The target is a resolvase/invertase-type recombinase catalytic domain-containing protein from Tissierella.

Target sequence: MQDIQRELNNLRSELNKAIIIIKERGKNKTIAERDYRVGLAKEILLLRSLGIPVITISDLCRGNEKIAELKMNRDIAETLYESNM

Starting nanobody binder, numbered sequentially like the target: DVQLVESGGGLVQPGGSLRLSCAYSGSISNIEAVDWYRQAPGKERELVAGIQFGEDGAADSTNYADSVKGRFTISRDSAKNTVYLQMNSLKPEDTAVYYCNALKQTYDGLDNYWGQGTQVTVSS

In silico complex, binder last:
């Protein structure tokens, strides 16, 4: 009886730890998604202020190192969230 | 997953007017901007006018090629999901196929979507 209750308490503790990790990774994923979206929008506005056509903007943003880093950070955060470490 | 349909082209005499429409449909959230391009036979496609969609109550911003400034006006009606190109004081050199292109932010980055084009012919 006491050994079963102790194991149930241990399982509850491990479940709570897993829930905390999932919530933290969900937050990090949301932040990384926002940072990429906002970063890309800022680059679009900068290029439009210089008169650059929208079809050229797509190519320039695709090759932009800062935008590529933000996209990579978003992809890493997504992968970590989906893996349920 | 975005469809663009141009309309309003036709045959018009010099000095006349036409209004082109670019109706967009499908997954239209996160469209950032729409440009009008034109291509005359044997020539490269060129930018005519562009509109950057304003966010959170901000006004749209517009830009024009020098050859059309003062004659053409780009605008949008967000309720109808349509961008317009009002073309006044038309000249034979405005004869071309007119295309709209929408820039959309997607999960994978930026995508451009083209319509099929509408013919504008300015002739006596």
């Amino acid at each position: 009886m006491q050994d079963i209750q102790r194991e149930l308490n241990n399982l509850r503790s491990e479940l709570n730890k897993a829930i905390i990790i999932i919530k933290e990774r969900g937050k990090n994923k949301t932040i990384a998604e926002r940072d990429y979206r906002v970063g890309l929008a800022k680059e679009i506005l900068l290029l439009r202020s210089l008169g650059i056509p929208v079809i050229t903007i797509s190519d320039l943003c695709r090759g932009n190192e800062k935008i590529a880093e933000l996209k990579m950070n978003r992809d890493i955060a997504e992968t970590l969230y989906e893996s349920n470490m | 997953d975005v469809q663009l349909v141009e309309s309003g082209g036709g045959l018009v005499q010099p000095g006349g007017s036409l209004r082109l429409s670019c109706a967009y449909s499908g997954s239209i959230s996160n469209i950032e901007a729409v440009d009008w391009y034109r291509q005359a036979p044997g020539k490269e496609r060129e930018l005519v006018a562009g509109i950057q969609f304003g966010e959170d109550g901000a006004a749209d911003s517009t830009n024009y090629a020098d050859s059309v400034k003062g004659r053409f006006t780009i605008s949008r009606d967000s309720a109808k999901n349509t961008v317009y190109l009002q073309m006044n004081s038309l000249k034979p050199e405005d004869t071309a196929v007119y295309y709209c292109n929408a820039l959309k932010q997607t999960y994978d980055g930026l995508d451009n979507y083209w319509g099929q084009g509408t013919q504008v012919t300015v002739s006596s």

Every structure and binding outcome here comes from computation, not measurement.

## Design 1: Four positions in CDR3

If the binder's glutamine 105 changes to tyrosine, glycine 109 to serine, leucine 110 to glutamine and asparagine 112 to threonine, does predicted binding strengthen?

Prediction: No, it weakens sharply.

In the parent sequence, Leu110 rests against target Leu40, Ile44, Ser58 and Cys61, while Asn112 hydrogen-bonds to target Ser58 and the Val54 backbone. The variant cannot be placed reliably. Polar glutamine may suit that largely hydrophobic patch poorly, but no substitution is tested alone.

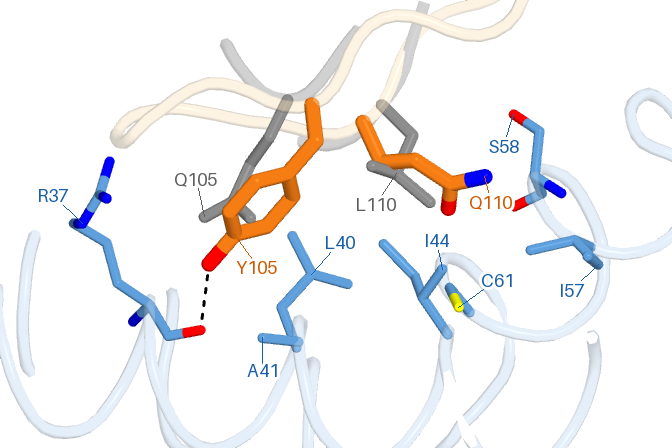
Leucine 110 to glutamine and glutamine 105 to tyrosine near target Arg37, Leu40 and Ile44, with old side chains gray, new ones orange and target residues blue. Throughout, dashed lines are the polar contacts of just the one model drawn; the text counts only contacts that most of the models share.

## Design 2: Position 35 in CDR1

Is the aspartate 35 to tryptophan variant predicted to bind more tightly than the parent sequence?

Prediction: No, binding is much weaker.

Binder Asp35 forms a salt bridge with target Arg48 and a hydrogen bond to the target's Val54 backbone. With tryptophan, no dependable complex emerges. Its bulky, neutral ring probably cannot replace a compact, charged group here.

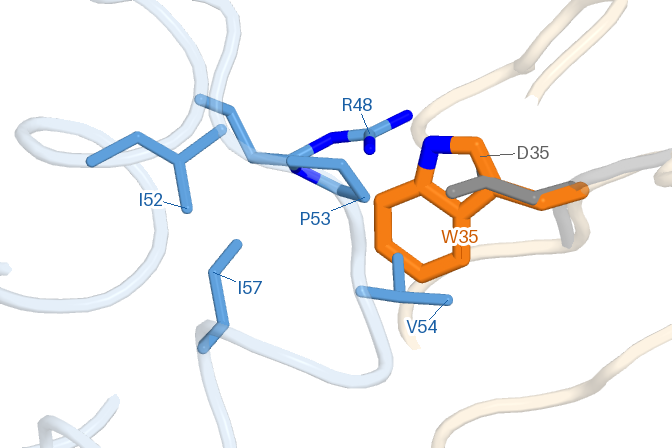
Aspartate 35 to tryptophan, overlaid on the parent's pose near target Arg48 and Val54.

## Design 3: Across the three loops

Does changing alanine 33 to aspartate, glutamine 52 to isoleucine, glutamine 105 to valine and leucine 110 to isoleucine help or harm predicted binding?

Prediction: It harms binding greatly.

Isoleucine cannot make the side-chain hydrogen bond that binder Gln52 offers target Arg48. Both CDR3 substitutions also put branching close to the backbone, beside target Leu40. The variant's position is uncertain, leaving the cause unresolved.

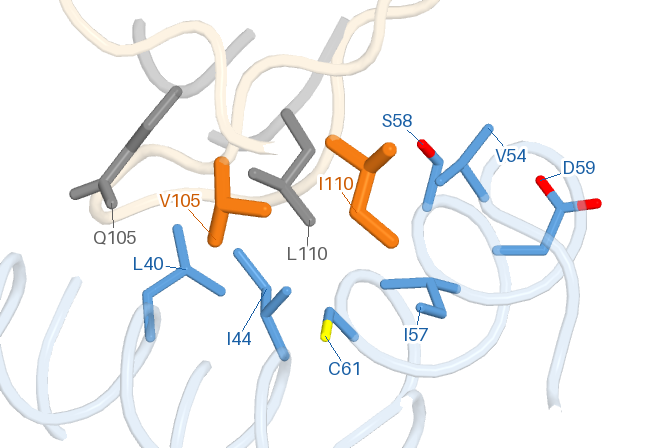
Leucine 110 to isoleucine and glutamine 105 to valine, overlaid on the parent's pose near target Leu40 and Ile44.

## Design 4: Positions 52 and 107

Is changing glutamine 52 to glycine and tyrosine 107 to arginine likely to harm binding?

Prediction: No, it is likely beneficial.

Binder Arg107 keeps tyrosine's backbone hydrogen bond to target Arg74 and adds a salt bridge to target Glu78, which may offset having like charges close together. Gly52 gives up glutamine's hydrogen bond to target Arg48, but binder Ser61 gains one. Binder Tyr37 also bonds to the target's Val54 backbone. Either substitution could drive the gain, and both enter the parent sequence.

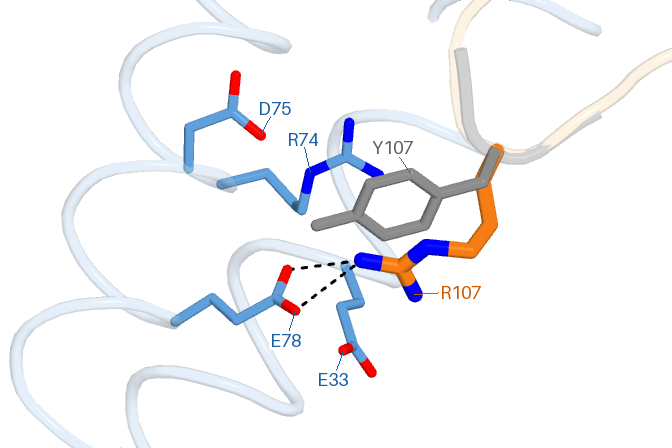
Tyrosine 107 to arginine near target Glu33, Arg74 and Glu78.

## Design 5: Position 28 in CDR1

With isoleucine 28 changed to threonine, does predicted binding strengthen?

Prediction: Yes, it gets stronger.

Neither the hydrophobic isoleucine nor the smaller, polar threonine touches the target consistently, so contacts do not explain the gain. Thr28 joins the parent sequence.

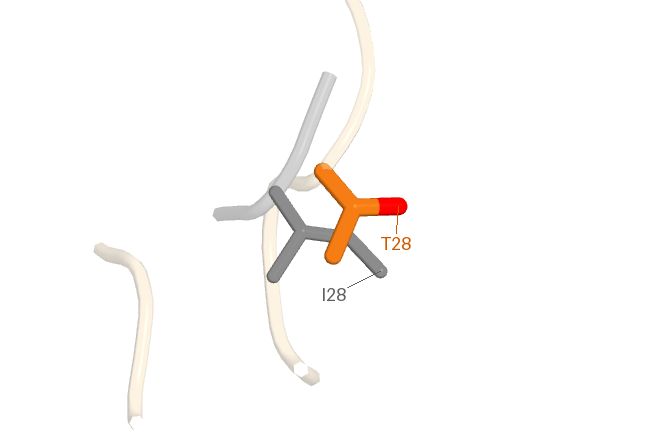
Isoleucine 28 to threonine, with no target residue near enough to show.

## Design 6: Position 51 and CDR3

Does a variant changing isoleucine 51 to valine, aspartate 108 to tyrosine, leucine 110 to isoleucine and aspartate 111 to serine bind more tightly in the prediction?

Prediction: No, binding is far weaker.

The parent's Asp108 forms a salt bridge with target Arg74, which neutral tyrosine cannot do. That loss is a plausible cause, though the other substitutions may contribute and the variant has no reliable placement.

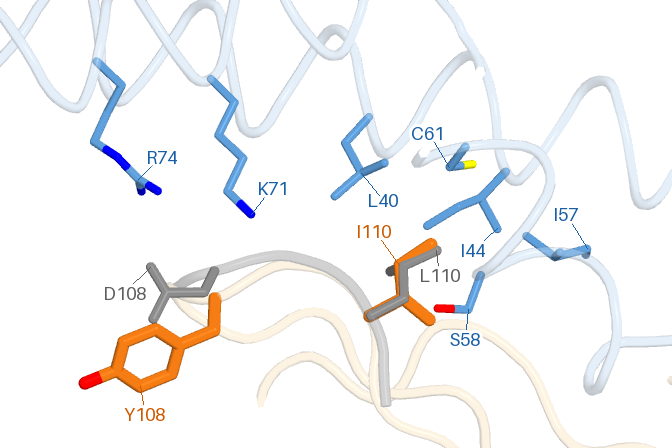
Leucine 110 to isoleucine and aspartate 108 to tyrosine near target Ile44, Lys71 and Arg74.

## Design 7: Position 112 in CDR3

Does asparagine 112 to aspartate help or harm predicted binding?

Prediction: It harms binding considerably.

Binder Asn112 hydrogen-bonds to target Ser58 and the Val54 backbone and lies against target Ile55. Aspartate, similar in shape but unable to donate a side-chain hydrogen bond, only grazes Val54. Binder Tyr37 also loses its hold on target Pro53, Val54 and Ile55. In this parent, these losses seem to go uncompensated.

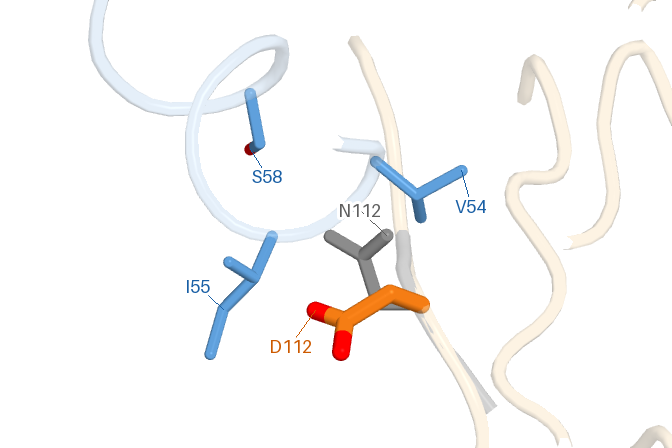
Asparagine 112 to aspartate near target Val54, Ile55 and Ser58.

## Design 8: Positions 32, 55, 110 and 112

Is changing glutamate 32 to lysine, glutamate 55 to glycine, leucine 110 to valine and asparagine 112 to aspartate likely to harm binding?

Prediction: No, it is likely beneficial, and all four enter the parent sequence.

Binder Lys32 touches target Ile44 as glutamate does, Gly55 brushes target Leu45, and the smaller Val110 keeps only target Ile44 and Ser58. Asp112 rests against target Val54, again without asparagine's hydrogen bonds or the binder's Tyr37 contacts.

This time, however, the backbones of binder Val34 and Ile51 bond to target Arg48, and binder Ser61 bonds to that arginine's backbone. Removing two glutamates may also help beside this basic surface. No single substitution can take the credit, but the effect of Asp112 appears to depend on the surrounding sequence.

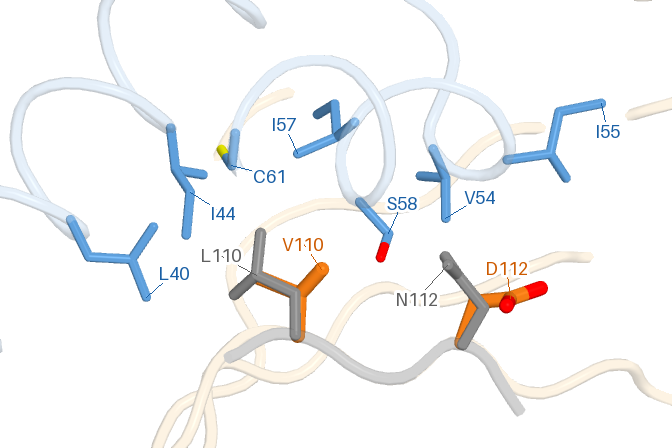
Leucine 110 to valine and asparagine 112 to aspartate near target Ile44, Val54 and Ser58.

## Design 9: Position 105 in CDR3

If the binder carries glutamine 105 to aspartate, does predicted binding strengthen?

Prediction: No, it weakens markedly.

Gln105 bonds to the target's Arg37 backbone and lies along target Leu40, Ala41 and Ile44. The shorter aspartate gains a salt bridge to Arg37 but keeps only Ile44 from that hydrophobic surface. Binder Arg107 also loses its salt bridge to target Glu33, and binder Asp108 its bond to target Tyr36. The new charge pair, even with added backbone bonds to Arg37, apparently cannot repay the disrupted fit.

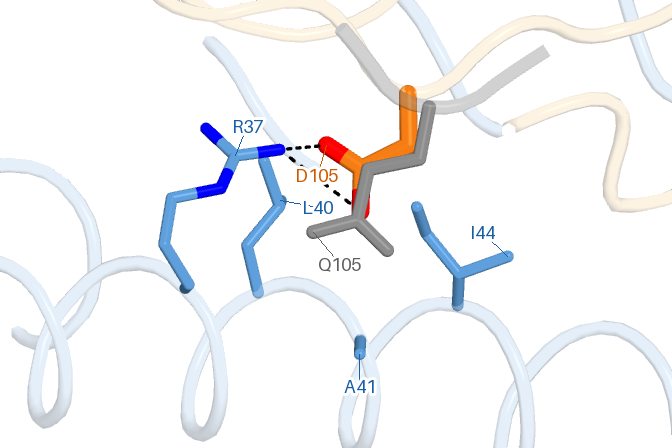
Glutamine 105 to aspartate near target Arg37, Leu40, Ala41 and Ile44.

## Design 10: Position 33 and CDR3

Is tighter binding predicted on changing alanine 33 to serine, asparagine 101 to phenylalanine, arginine 107 to serine and valine 110 to asparagine?

Prediction: No, binding is much weaker.

Serine cannot make binder Arg107's salt bridges with target Glu33 and Glu78. Asn110 brings polarity to target Ile44, and Phe101 adds bulk where asparagine meets target Val54. Any could matter, and no trustworthy pose separates them.

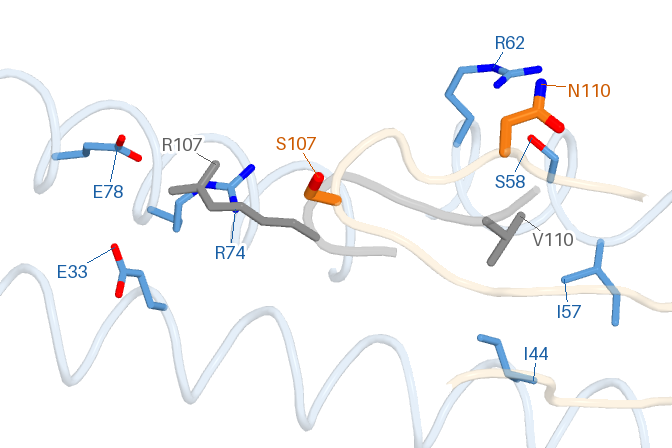
Arginine 107 to serine and valine 110 to asparagine, overlaid on the parent's pose near target Glu33, Ile44 and Glu78.

## Design 11: Position 53 in CDR2

Does phenylalanine 53 to leucine help or harm predicted binding?

Prediction: Neither, really, so the parent sequence stays.

The binder's ring only skims target Leu45, and leucine makes no lasting contact. Binder Ser61 loses its bond to the target's Arg48 backbone at little apparent cost.

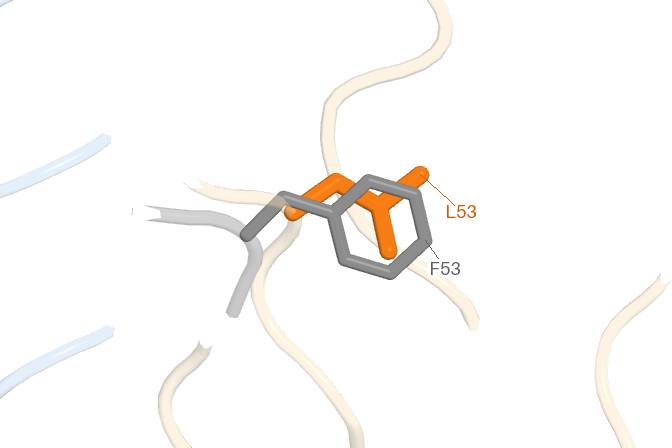
Phenylalanine 53 to leucine, with no target residue in range.

## Design 12: Position 55 in CDR2

Is glycine 55 to valine likely to harm binding?

Prediction: No, it is likely neutral, and Gly55 stays.

Both residues merely brush target Leu45, suggesting room for a side chain but little to gain from it. Binder Ser61's bond to the target's Arg48 backbone again disappears.

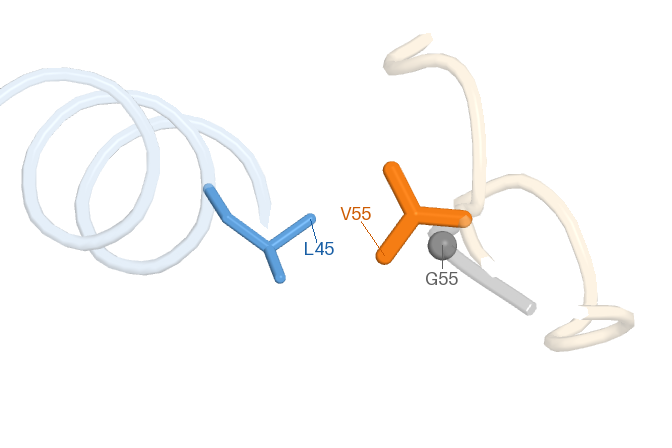
Glycine 55 to valine beside target Leu45.

## Design 13: Position 51 in CDR2

With isoleucine 51 changed to leucine, does predicted binding strengthen?

Prediction: No, it stays about the same, and Ile51 remains.

This position bonds to target Arg48 through its backbone, which leucine does equally. Binder Val34 and Ser61 lose their bonds to Arg48, so those seem dispensable.

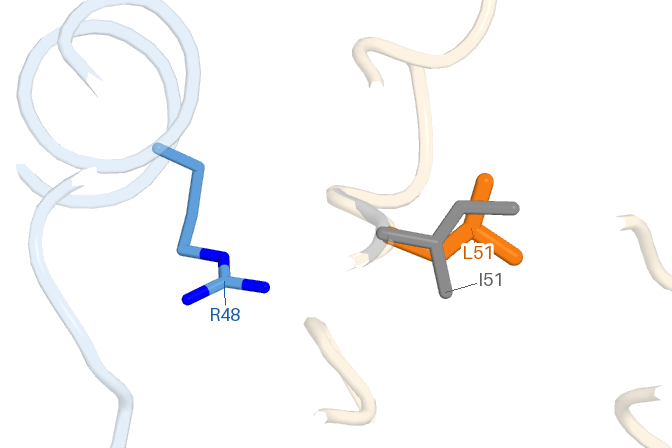
Isoleucine 51 to leucine beside target Arg48.

## Design 14: Positions 35 and 107

Does changing aspartate 35 to asparagine and arginine 107 to glutamine give tighter predicted binding?

Prediction: No, binding is far weaker.

Both substitutions keep polarity but remove charge. That rules out the salt bridges from binder Asp35 to target Arg48 and from binder Arg107 to target Glu33 and Glu78, and no convincing complex forms. Charge probably matters at one or both positions.

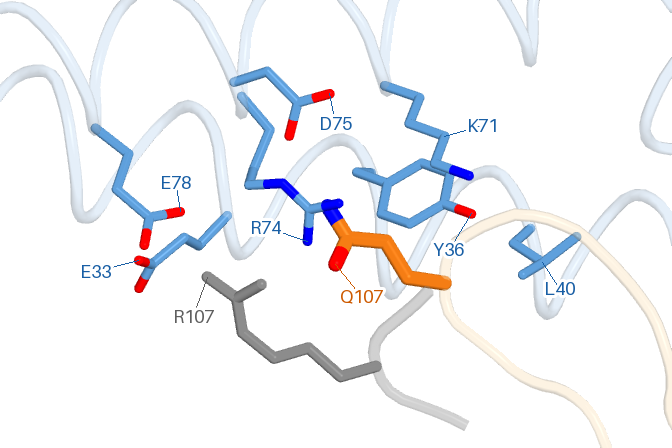
Arginine 107 to glutamine, overlaid on the parent's pose near target Glu33, Arg74 and Glu78.

## Design 15: CDR2 and position 108

Does changing phenylalanine 53 to isoleucine, glycine 54 to serine, glycine 55 to serine and aspartate 108 to tyrosine help or harm predicted binding?

Prediction: It harms binding greatly.

The parent's CDR2 residues here only graze target Leu45, whereas Asp108 pairs with target Arg74. As in design 6, Tyr108 accompanies an uncertain pose. The lost charge is a suspect, though replacing flexible glycines could also matter.

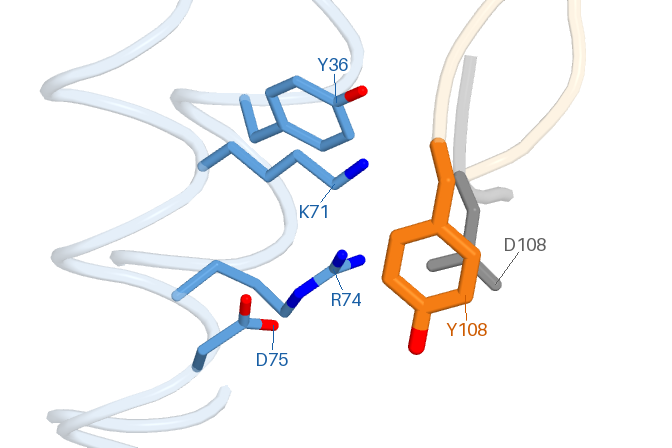
Aspartate 108 to tyrosine, overlaid on the parent's pose near target Tyr36, Lys71 and Arg74.

## Design 16: Position 53 again

Is phenylalanine 53 to serine likely to harm binding?

Prediction: No, it is likely neutral, and Phe53 stays.

Serine, like phenylalanine, only skims target Leu45. Binder Val34 and Ser61 lose bonds to target Arg48, and binder Asn63 leaves target Gly51. With aromatic, aliphatic and polar residues all tolerated, position 53 appears peripheral.

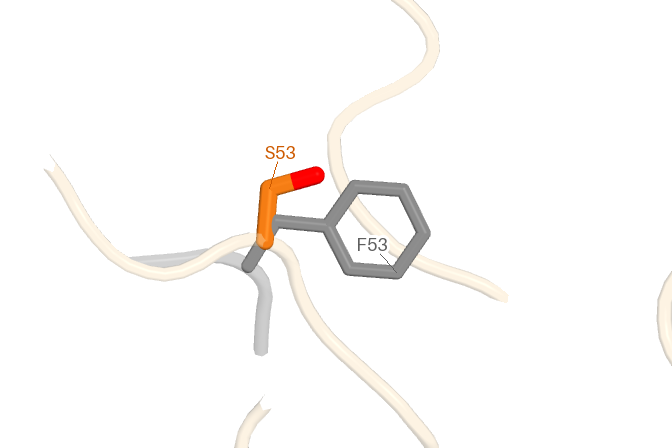
Phenylalanine 53 to serine, with no target residue close by.

## Design 17: Position 103 in CDR3

If the binder carries leucine 103 to phenylalanine, does predicted binding strengthen?

Prediction: No, it weakens sharply.

Leu103 nestles among target Ile44, Val54 and Ile57. Phenylalanine keeps Val54 but trades both isoleucines for target Arg48. Binder Asp35 loses its bond to the target's Val54 backbone, binder Val34 its bond to Arg48, and binder Lys32 its contact with Ile44. The larger, flat ring probably fits poorly and displaces its neighbours.

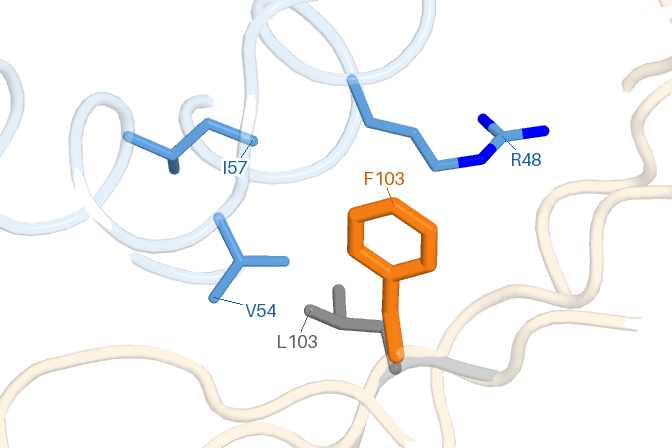
Leucine 103 to phenylalanine near target Arg48, Val54 and Ile57, with the parent overlaid on the new pose.

## What the predictions favor

Design 8 is the best overall. It is predicted to bind far better than the starting binder, with moderate confidence in its interface. It carries Thr28, Lys32, Gly52, Gly55, Arg107, Val110 and Asp112.

Final sequence: DVQLVESGGGLVQPGGSLRLSCAYSGSTSNIKAVDWYRQAPGKERELVAGIGFGGDGAADSTNYADSVKGRFTISRDSAKNTVYLQMNSLKPEDTAVYYCNALKQTRDGVDDYWGQGTQVTVSS

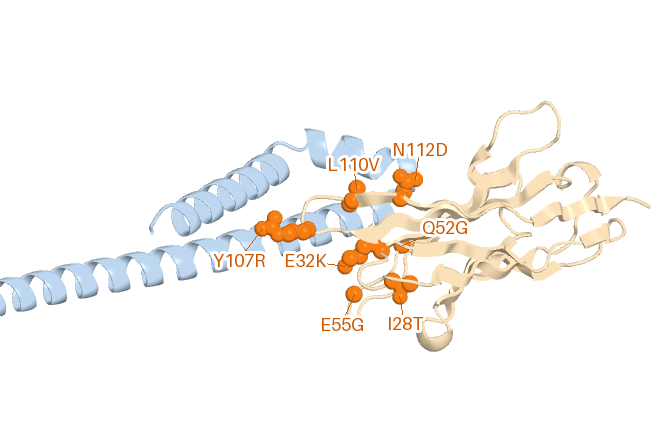
The final complex, with the target pale blue, the binder pale orange and side chains that differ from the start as orange spheres.

The predictions favor a compact acid at binder position 35, facing target Arg48 and the Val54 backbone. Around target Ile44 they favor leucine at 103, a long, neutral glutamine at 105 and an aliphatic residue at 110, where valine suffices in design 8. They also favor Arg107 facing target Glu33 and Glu78, and Asp108 facing target Arg74. The evidence for 107, 108 and 110 comes only from combined substitutions.

Binder positions 51, 53 and 55 tolerate the single substitutions tried, without predicted gain. The predictions argue against aromatic bulk at 35 or 103, aspartate at 105, and removing the paired charges. They disfavor Asp112 as a lone substitution but accept it alongside Lys32, Gly55 and Val110.